# Reviewing nanobody designs against a GIY-YIG nuclease family protein

The nanobody covered a mostly helical surface near the C-terminus of its target, a GIY-YIG nuclease family protein from Alphaproteobacteria. Charged side chains lay at one end of this patch, with aliphatic and aromatic ones further along and a loop beyond. All structures here were modeled, so every effect on binding is a prediction, not a measurement.

Target sequence: MNTIDRKAAISAYKERKAPTGIYLIRFAPTGQAWVGRAGDLDKIQNRIWFTLQHGSHVNKSLQAAWNSNRAEDFALERLEEIDKELTGYLRDRTLKDRLIHWAFELGAETV

Starting nanobody: QWQLVESGGGLVQAGGSLRLSCTASGFSSSIRAGGWYRQTAGNEREWVAFIGEGDDTYYADSVKGRFTISRDNAKNTVYLQMNSLKPEDTAVYYCAAVSEDDRRGRIYWGQGTPVTVSS

Predicted complex (target, then binder):
Amino acid sequence: MNTIDRKAAISAYKERKAPTGIYLIRFAPTGQAWVGRAGDLDKIQNRIWFTLQHGSHVNKSLQAAWNSNRAEDFALERLEEIDKELTGYLRDRTLKDRLIHWAFELGAETV
Amino acid sequence: QWQLVESGGGLVQAGGSLRLSCTASGFSSSIRAGGWYRQTAGNEREWVAFIGEGDDTYYADSVKGRFTISRDNAKNTVYLQMNSLKPEDTAVYYCAAVSEDDRRGRIYWGQGTPVTVSS
């Protein structure tokens, strides 16, 4: 790879942005719901499922529901990706607002 | 304990206006975020408007351009200005809010204020 190709590859990597936004965890039998925010929606399910499987999730109601039920009864869904152009303080504020909105809309606990 | 009290509902002719208020009482801290929801008999509760930290506002498509949400933190009050009202806006309107104090993000709901828009 020549110098020009390497610079182009580095630039493309630096411009890559994770899908940031709001997710929902739902326990299907009762419809109980939790909403959370993630810096990377592509990675968040694996992190949460791993944490729940090891009994170390900080949200006690979600962990308790997980411990007493089958993992297959839980699903994670994406509710909203926020604008990828948002950065810094405005991004973090938008995530907080959208999290609370979805908690209101769905009657869900925030995690 | 936080209490949310809605006011300002009533009967109004189509095309008219109402201003709803939602006041938080019994607290030393302000509303972090607030919203308005409405419900008609036999239907699920429907989101109307939301105001967040920094006073960013968000609206359901059915009310954009007609309704304006705002707040006065000094009064711990969230408002919904409803203009160009239609019979379809008839519902019980509920306020929801989250306190700055509550790290768990507990949602507080008001008791509802009925709005009737006659044709």
């Amino acid at each position: 790879m020549n110098t020009i190709d390497r610079k182009a590859a580095i630039s493309a990597y630096k411009e890559r942005k994770a899908p940031t936004g709001i997710y929902l965890i739902r326990f299907a039998p009762t419809g109980q719901a939790w909403v959370g925010r993630a810096g990377d929606l592509d990675k968040i399910q694996n992190r949460i499922w791993f944490t729940l499987q090891h009994g170390s999730h900080v949200n006690k109601s979600l962990q308790a529901a997980w411990n007493s039920n089958r993992a297959e009864d839980f699903a994670l869904e994406r509710l909203e990706e926020i604008d990828k152009e948002l950065t810094g303080y405005l991004r973090d504020r938008t995530l907080k607002d959208r999290l609370i909105h979805w908690a209101f809309e769905l009657g869900a606990e925030t995690v | 304990q936080w209490q949310l009290v809605e006011s300002g509902g009533g009967l109004v002719q189509a095309g008219g206006s109402l201003r709803l208020s939602c006041t938080a009482s019994g607290f030393s801290s302000s509303i972090r975020a607030g919203g308005w929801y409405r419900q008609t008999a036999g239907n699920e509760r429907e989101w109307v408007a939301f105001i967040g930290e920094g006073d960013d506002t968000y609206y359901a498509d059915s009310v954009k351009g007609r309704f304006t949400i705002s707040r006065d933190n000094a009064k711990n009050t969230v408002y919904l200005q409803m203009n160009s009202l239609k019979p379809e806006d008839t519902a019980v309107y509920y306020c929801a809010a989250v306190s700055e104090d509550d790290r768990r993000g507990r949602i507080y709901w008001g008791q509802g204020t009925p709005v009737t828009v006659s044709s």

## Asp56→Glu/Gly105→Val

Asp56→Glu/Gly105→Val was predicted to destabilize the complex greatly relative to the start, which remained the running best. In the binder's CDR2 loop, Asp56 had formed a salt bridge with target Arg93 while lying near the like-charged target Asp97. Gly105, in CDR3, had only grazed target Thr110. The variant could not be placed reliably, leaving the cause unclear.

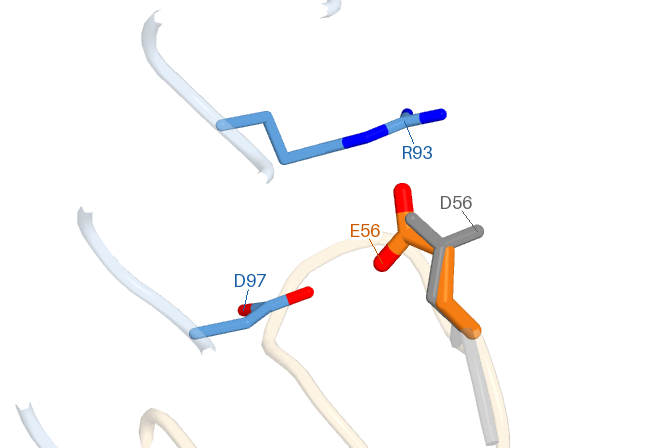
Asp56→Glu is overlaid on the earlier pose beside target Arg93 and Asp97, with the old side chain gray, the new one orange and target residues blue. Each close-up shows one of several predicted models, with close polar atoms joined by dashes; the text goes by what most predictions agree on, which may be fewer bonds.

## Glu53→Ser/Gly105→Ala

Glu53→Ser/Gly105→Ala was predicted to stabilize the complex, and both swaps were carried forward. In CDR2, Ser53 hydrogen-bonded to target Asp97 where glutamate had made a backbone hydrogen bond, and removing a negative charge there may have helped. Binder Ala105 gained packing against target Ile100 and a backbone hydrogen bond to target Thr110.

The pose also shifted. Binder Arg32 gained a salt bridge to target Asp97, while binder Ala33, Trp47 and Phe50 lost some packing. Neither swap could be credited alone.

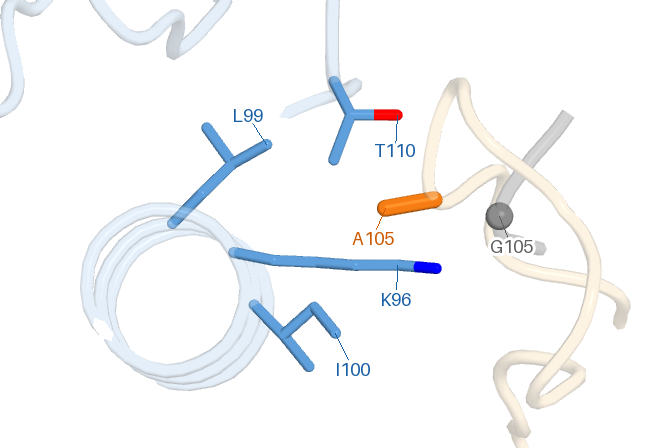
Gly105→Ala is shown with target Lys96, Leu99, Ile100 and Thr110.

## Arg32→Tyr/Tyr58→His/Ala105→Val

Arg32→Tyr/Tyr58→His/Ala105→Val was predicted to be helpful and became the running best. In CDR1, Arg32 had paired with target Asp97 but sat near the target's positive Arg93 and Lys96. Tyrosine packed against target Lys96, Asp97 and Ile100 and hydrogen-bonded to the aspartate, plausibly keeping a polar link without the repulsion.

His58, in CDR2, rested on target His101 as tyrosine had, and binder Val105 additionally reached target Leu99. Backbone hydrogen bonds from binder Asp102 and Arg104 were lost.

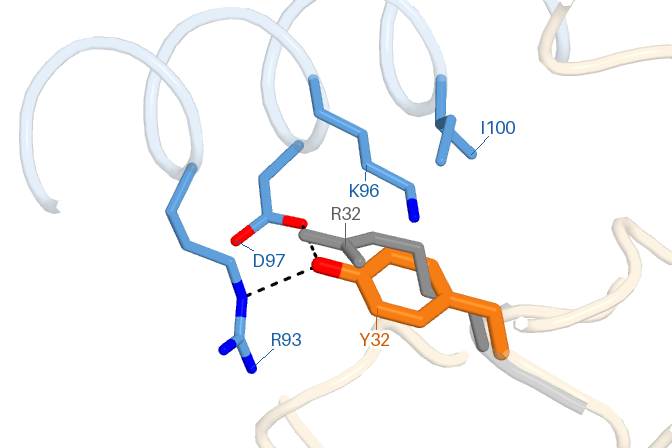
Arg32→Tyr is shown with target Arg93, Lys96, Asp97 and Ile100.

## Tyr32→Glu/Phe50→Trp/Ala96→Val/Ala97→Phe

Tyr32→Glu/Phe50→Trp/Ala96→Val/Ala97→Phe was predicted to be very harmful, and no dependable pose emerged. Glutamate would have put a negative charge where binder Tyr32 bonded to target Asp97. The other swaps all enlarged binder residues that touched or bordered target Phe104. Repulsion and crowding were both possible causes.

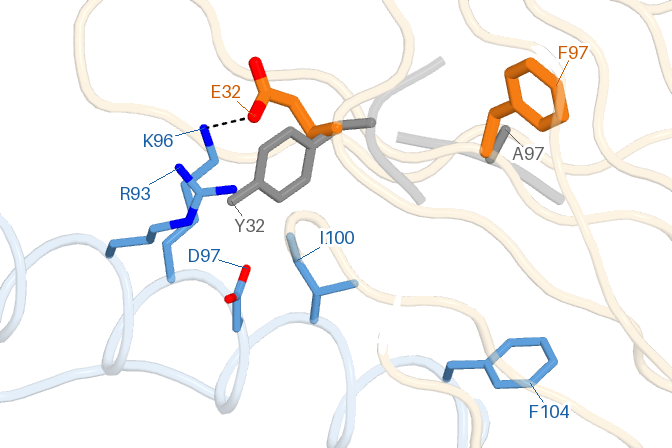
Tyr32→Glu/Ala97→Phe is shown with target Lys96, Asp97, Ile100 and Phe104.

## Phe50→Tyr/Ala97→Phe/Glu100→Asp/Arg104→His

Together, Phe50→Tyr/Ala97→Phe/Glu100→Asp/Arg104→His were predicted to destabilize the complex. In CDR2, Tyr50 gained a hydrogen bond to target His101 but left target Ile100. The swapped CDR3 residues had little contact before or after. Binder Tyr37 and Val105 gained contacts while binder His58, Arg103 and Ile107 lost some, apparently a poor trade.

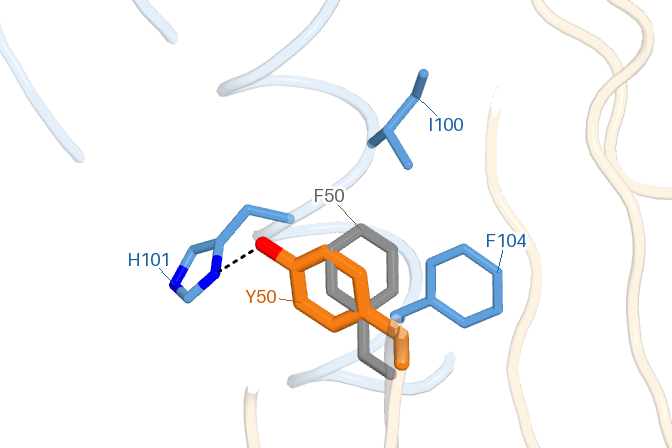
Phe50→Tyr is shown with target Ile100, His101 and Phe104.

## Ala97→Leu/Glu100→Pro/Arg104→Leu/Ile107→Val

Ala97→Leu/Glu100→Pro/Arg104→Leu/Ile107→Val, all in CDR3, was predicted to be strongly harmful. The shorter Val107 still met target Phe104 but no longer reached target Ala103, and neither new leucine held a lasting contact. These small changes did not explain so large an effect, although proline may have strained the loop.

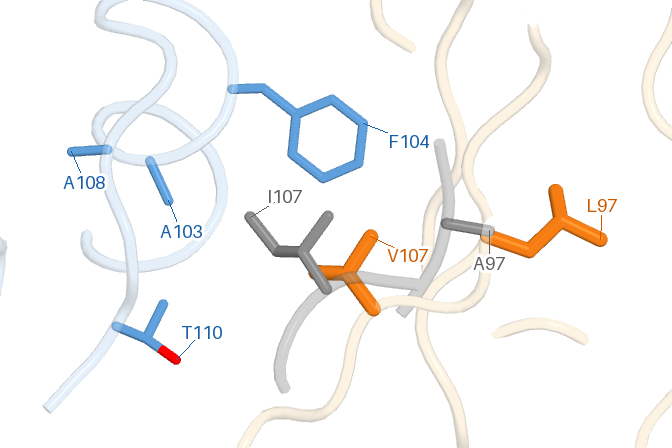
Ile107→Val/Ala97→Leu is shown with target Ala103, Phe104, Ala108 and Thr110.

## His58→Thr/Ala96→Tyr

For His58→Thr/Ala96→Tyr, the prediction was severe destabilization, with no trustworthy pose. Binder His58 had rested on target His101, and Ala96 in CDR3 on target Phe104. A tyrosine ring may not have fitted where a methyl group already met the target, though the threonine could also have contributed.

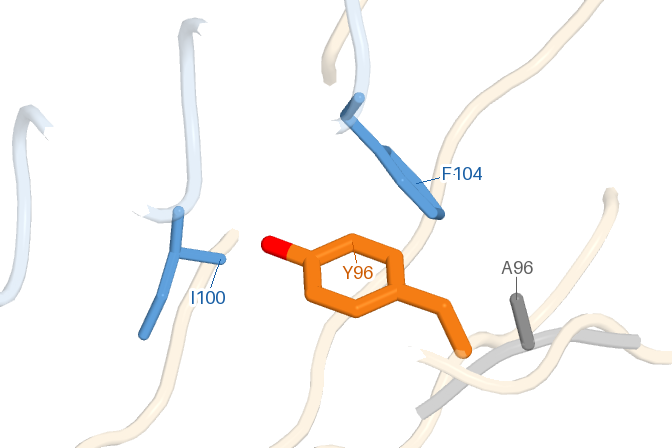
Ala96→Tyr is shown with target Ile100 and Phe104.

## Gly34→Tyr/Arg103→Phe/Arg104→Tyr/Val105→Ile

Gly34→Tyr/Arg103→Phe/Arg104→Tyr/Val105→Ile was predicted to destabilize the complex sharply. The new aromatic rings found almost nothing to touch on the target. Binder Phe103 lost the backbone hydrogen bond to target Arg37. Binder Ile105 packed against target Leu99, Ile100 and Thr110 but lost its backbone bond to that threonine, suggesting that bulk could not replace these anchors.

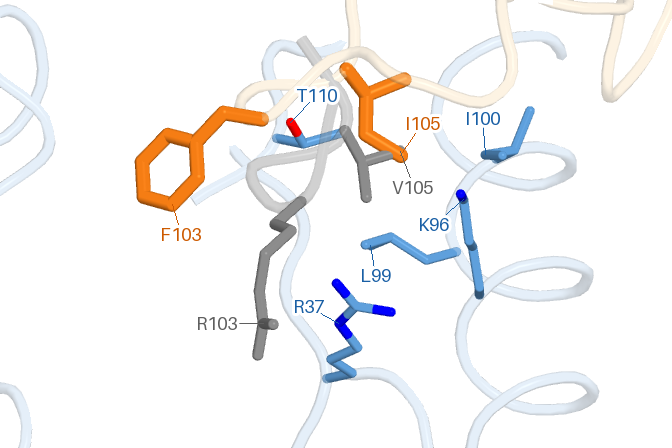
Val105→Ile/Arg103→Phe is shown with target Arg37, Leu99, Ile100 and Thr110.

## Tyr32→Gly/Arg103→Leu/Ile107→Val

Tyr32→Gly/Arg103→Leu/Ile107→Val was predicted to be highly harmful, and its placement was uncertain. Glycine removed the binder ring that had lain across target Lys96, Asp97 and Ile100, a likely cost. The accompanying swaps altered binder residues that had engaged target Arg37, Ala103 and Phe104, so the effects could not be separated.

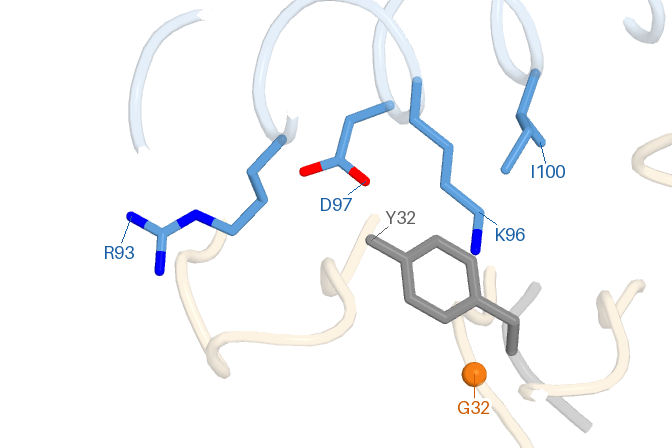
Tyr32→Gly is shown with target Arg93, Lys96, Asp97 and Ile100.

## Tyr32→Phe/Ala33→Arg/Ser53→Thr/Ile107→Arg

With Tyr32→Phe/Ala33→Arg/Ser53→Thr/Ile107→Arg, the complex was predicted to be greatly destabilized and had no reliable pose. Binder Phe32 lacked the hydroxyl for bonding to target Asp97. The arginines brought long, charged side chains to positions that had faced target Ile100, Ala103 and Phe104, probably a poor match for that nonpolar surface.

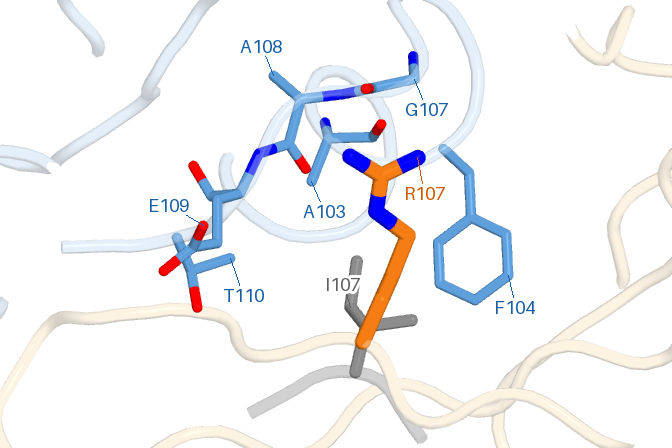
Ile107→Arg is overlaid on the earlier pose beside target Ala103, Phe104 and Gly107 through Thr110.

## Val98→Thr/Ser99→Asp/Arg103→Pro/Val105→Gly

Val98→Thr/Ser99→Asp/Arg103→Pro/Val105→Gly was predicted to be harmful. In CDR3, Thr98 kept target Phe104 but lost target Ile100. Binder Gly105 gave up its packing on target Leu99 and Ile100 and its backbone bond to target Thr110, which binder Arg104 now bonded instead. Binder Pro103 preserved the backbone bond to target Arg37, making thinner nonpolar packing the likelier cause.

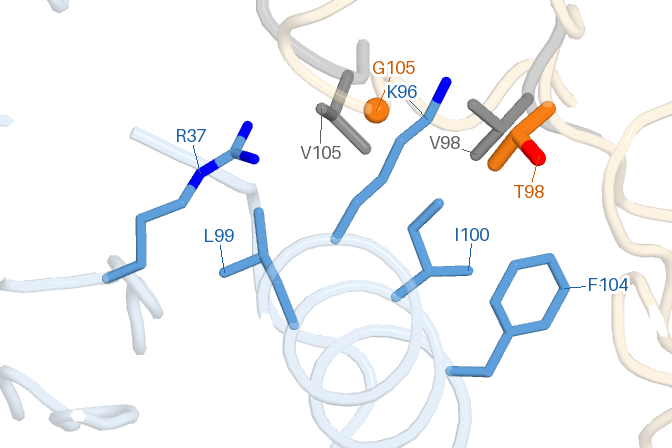
Val105→Gly/Val98→Thr is shown with target Leu99, Ile100 and Phe104.

## Val98→Thr/Arg104→Gly

Val98→Thr/Arg104→Gly was predicted to destabilize the complex heavily. Yet binder Thr98 still lay against target Ile100 and Phe104, and binder Gly104 lost only a glancing touch with target Thr110. The contacts did not account for the result. A hydroxyl in nonpolar surroundings or a more flexible loop might have mattered.

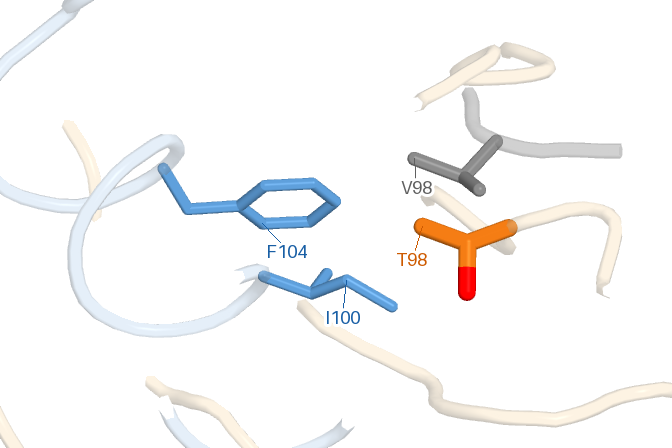
Val98→Thr is shown with target Ile100 and Phe104.

## Ser28→Thr/Val98→Thr/Arg104→Asp/Val105→Gly

Ser28→Thr/Val98→Thr/Arg104→Asp/Val105→Gly was predicted to be very harmful. Binder Asp104 gained a salt bridge with target Arg37 and a backbone bond to target Thr110, while Thr28 in CDR1 stayed off the interface. However, binder Gly105 no longer packed against target Leu99 and Ile100, and binder Thr98 made a nonpolar contact more polar. Those changes may have outweighed the new bonds.

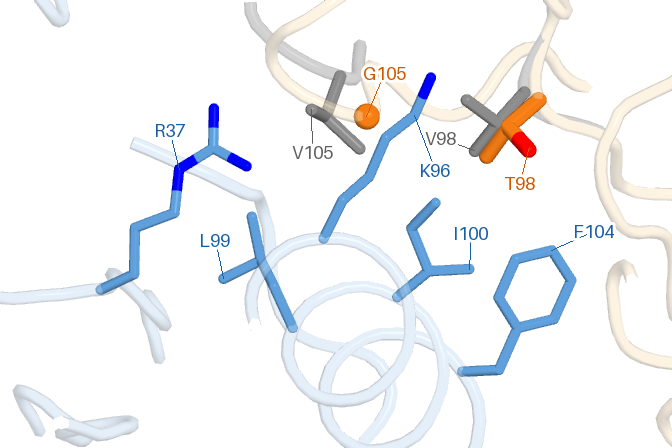
Val105→Gly/Val98→Thr is shown with target Arg37, Lys96, Leu99, Ile100 and Phe104.

## Ser53→Asn/Ala97→Tyr

The pair Ser53→Asn/Ala97→Tyr was predicted to destabilize the complex. Binder Asn53 kept the hydrogen bond to target Asp97 and added packing there, while binder Tyr97 only brushed target Phe104, as alanine had. Nothing in these contacts explained the decline.

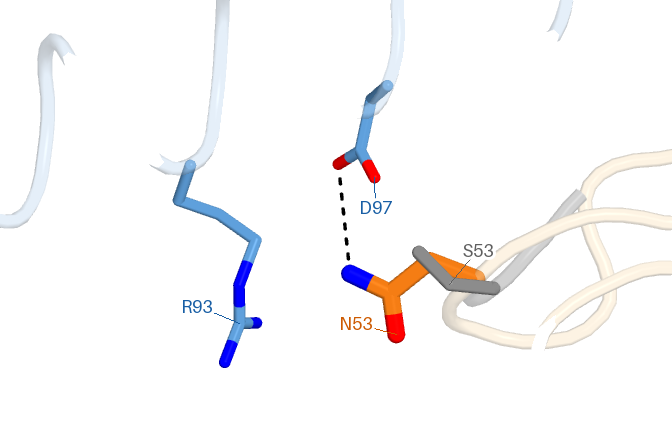
Ser53→Asn is shown with target Arg93 and Asp97.

## His58→Tyr/Glu100→Pro/Val105→Gly/Arg106→Tyr

His58→Tyr/Glu100→Pro/Val105→Gly/Arg106→Tyr was predicted to be harmful. On the binder, Tyr58 added a hydrogen bond to target Arg98, and Pro100 and Tyr106 remained peripheral. Gly105 again lost valine's packing on target Leu99 and Ile100, a plausible cost, and the backbone bond to target Thr110 passed to binder Arg104.

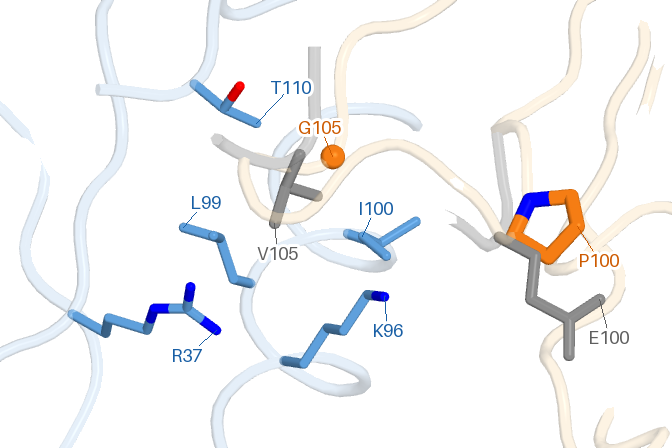
Val105→Gly/Glu100→Pro is shown with target Lys96, Leu99, Ile100 and Thr110.

## Phe50→Leu/Asp55→Gly/His58→Tyr/Val105→Ala

Phe50→Leu/Asp55→Gly/His58→Tyr/Val105→Ala was predicted to stabilize the complex, and all four swaps entered the running best. Binder Leu50 kept target His101 and Phe104 but left target Ile100, and binder Tyr58 stayed on target His101. Binder Ala105 lost target Leu99 while retaining target Ile100 and the backbone bond to target Thr110.

Packing thus shrank, so the contacts did not explain the gain. Position 55 in CDR2 had no lasting contact, though removing its charge or freeing its backbone may have helped.

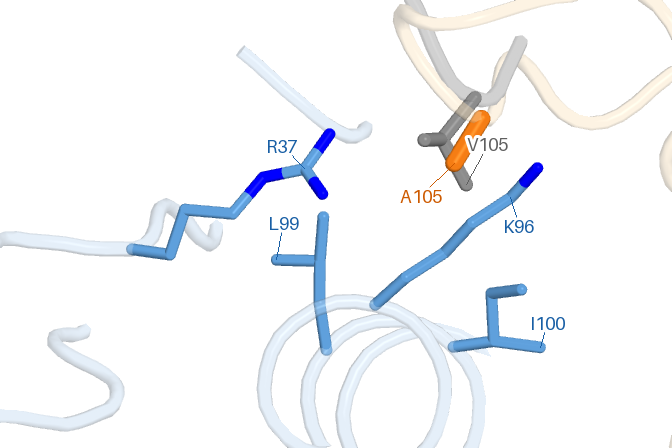
Val105→Ala is shown with target Arg37, Lys96, Leu99 and Ile100.

## Tyr32→Thr/Gly34→Leu

Tyr32→Thr/Gly34→Leu, both in CDR1, was predicted to be severely harmful relative to the new running best, and gave no credible pose. Threonine was probably too short to reproduce tyrosine's packing on target Lys96 and Ile100 and its bond to target Asp97. Leucine added bulk where glycine had skimmed target Phe104.

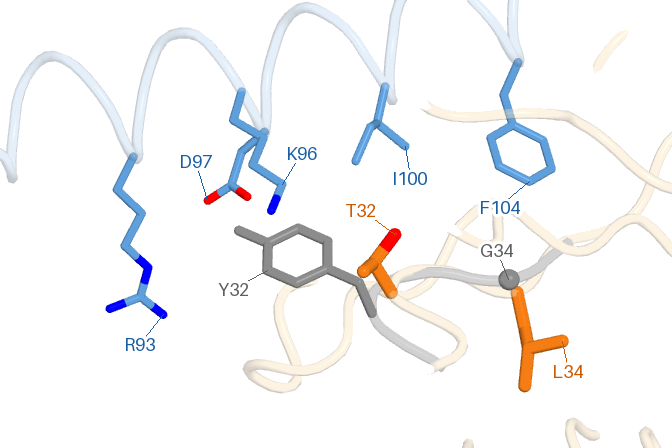
Tyr32→Thr/Gly34→Leu is shown with target Lys96, Asp97, Ile100 and Phe104.

## Combined swaps: Arg32→Tyr/Phe50→Leu/Glu53→Ser/Asp55→Gly/Gly105→Ala

The best design overall carried these five net swaps, with binder position 58 back at its original tyrosine. It was predicted to form a far more stable complex than the start, and its interface was modeled with confidence.

Final nanobody: QWQLVESGGGLVQAGGSLRLSCTASGFSSSIYAGGWYRQTAGNEREWVALIGSGGDTYYADSVKGRFTISRDNAKNTVYLQMNSLKPEDTAVYYCAAVSEDDRRARIYWGQGTPVTVSS

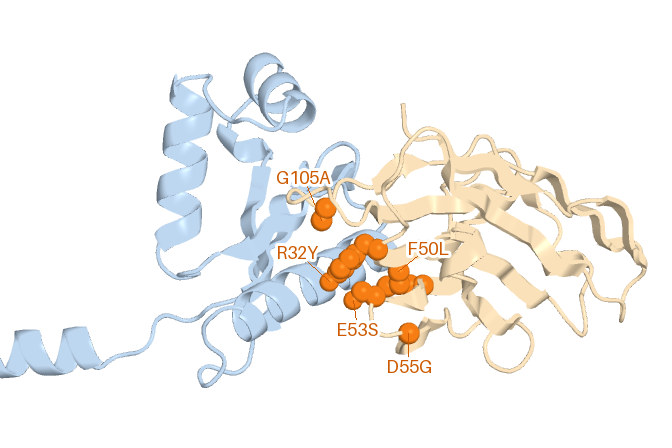
The whole final complex is shown with the target pale blue, the binder pale orange and side chains that differ from the start as orange spheres.

## What this target wants from a binder

The predictions favored close nonpolar cover over target Ile100, His101 and Phe104. Binder Ala33, Val98 and Ala105 met the isoleucine, and binder Leu50 and Tyr58 met the histidine. The binder's Leu50, Ala96 and Ile107, with framework Tyr37 and Trp47, surrounded the phenylalanine.

At the charged end of the helix, they favored neutral hydrogen-bonding side chains: binder Tyr32 for target Asp97, and binder Ser53 for target Arg93 and Asp97. In CDR3, they favored backbone bonds from positions 103 to 105 to target Arg37 and Thr110, with a small nonpolar side chain, alanine or valine, at binder position 105.

They disfavored designs that replaced binder Tyr32, enlarged binder positions 33, 34, 96 or 97, put threonine at 98 or glycine at 105, or shortened or charged Ile107. Every such swap came with others, so these remain patterns in the predictions and not isolated effects.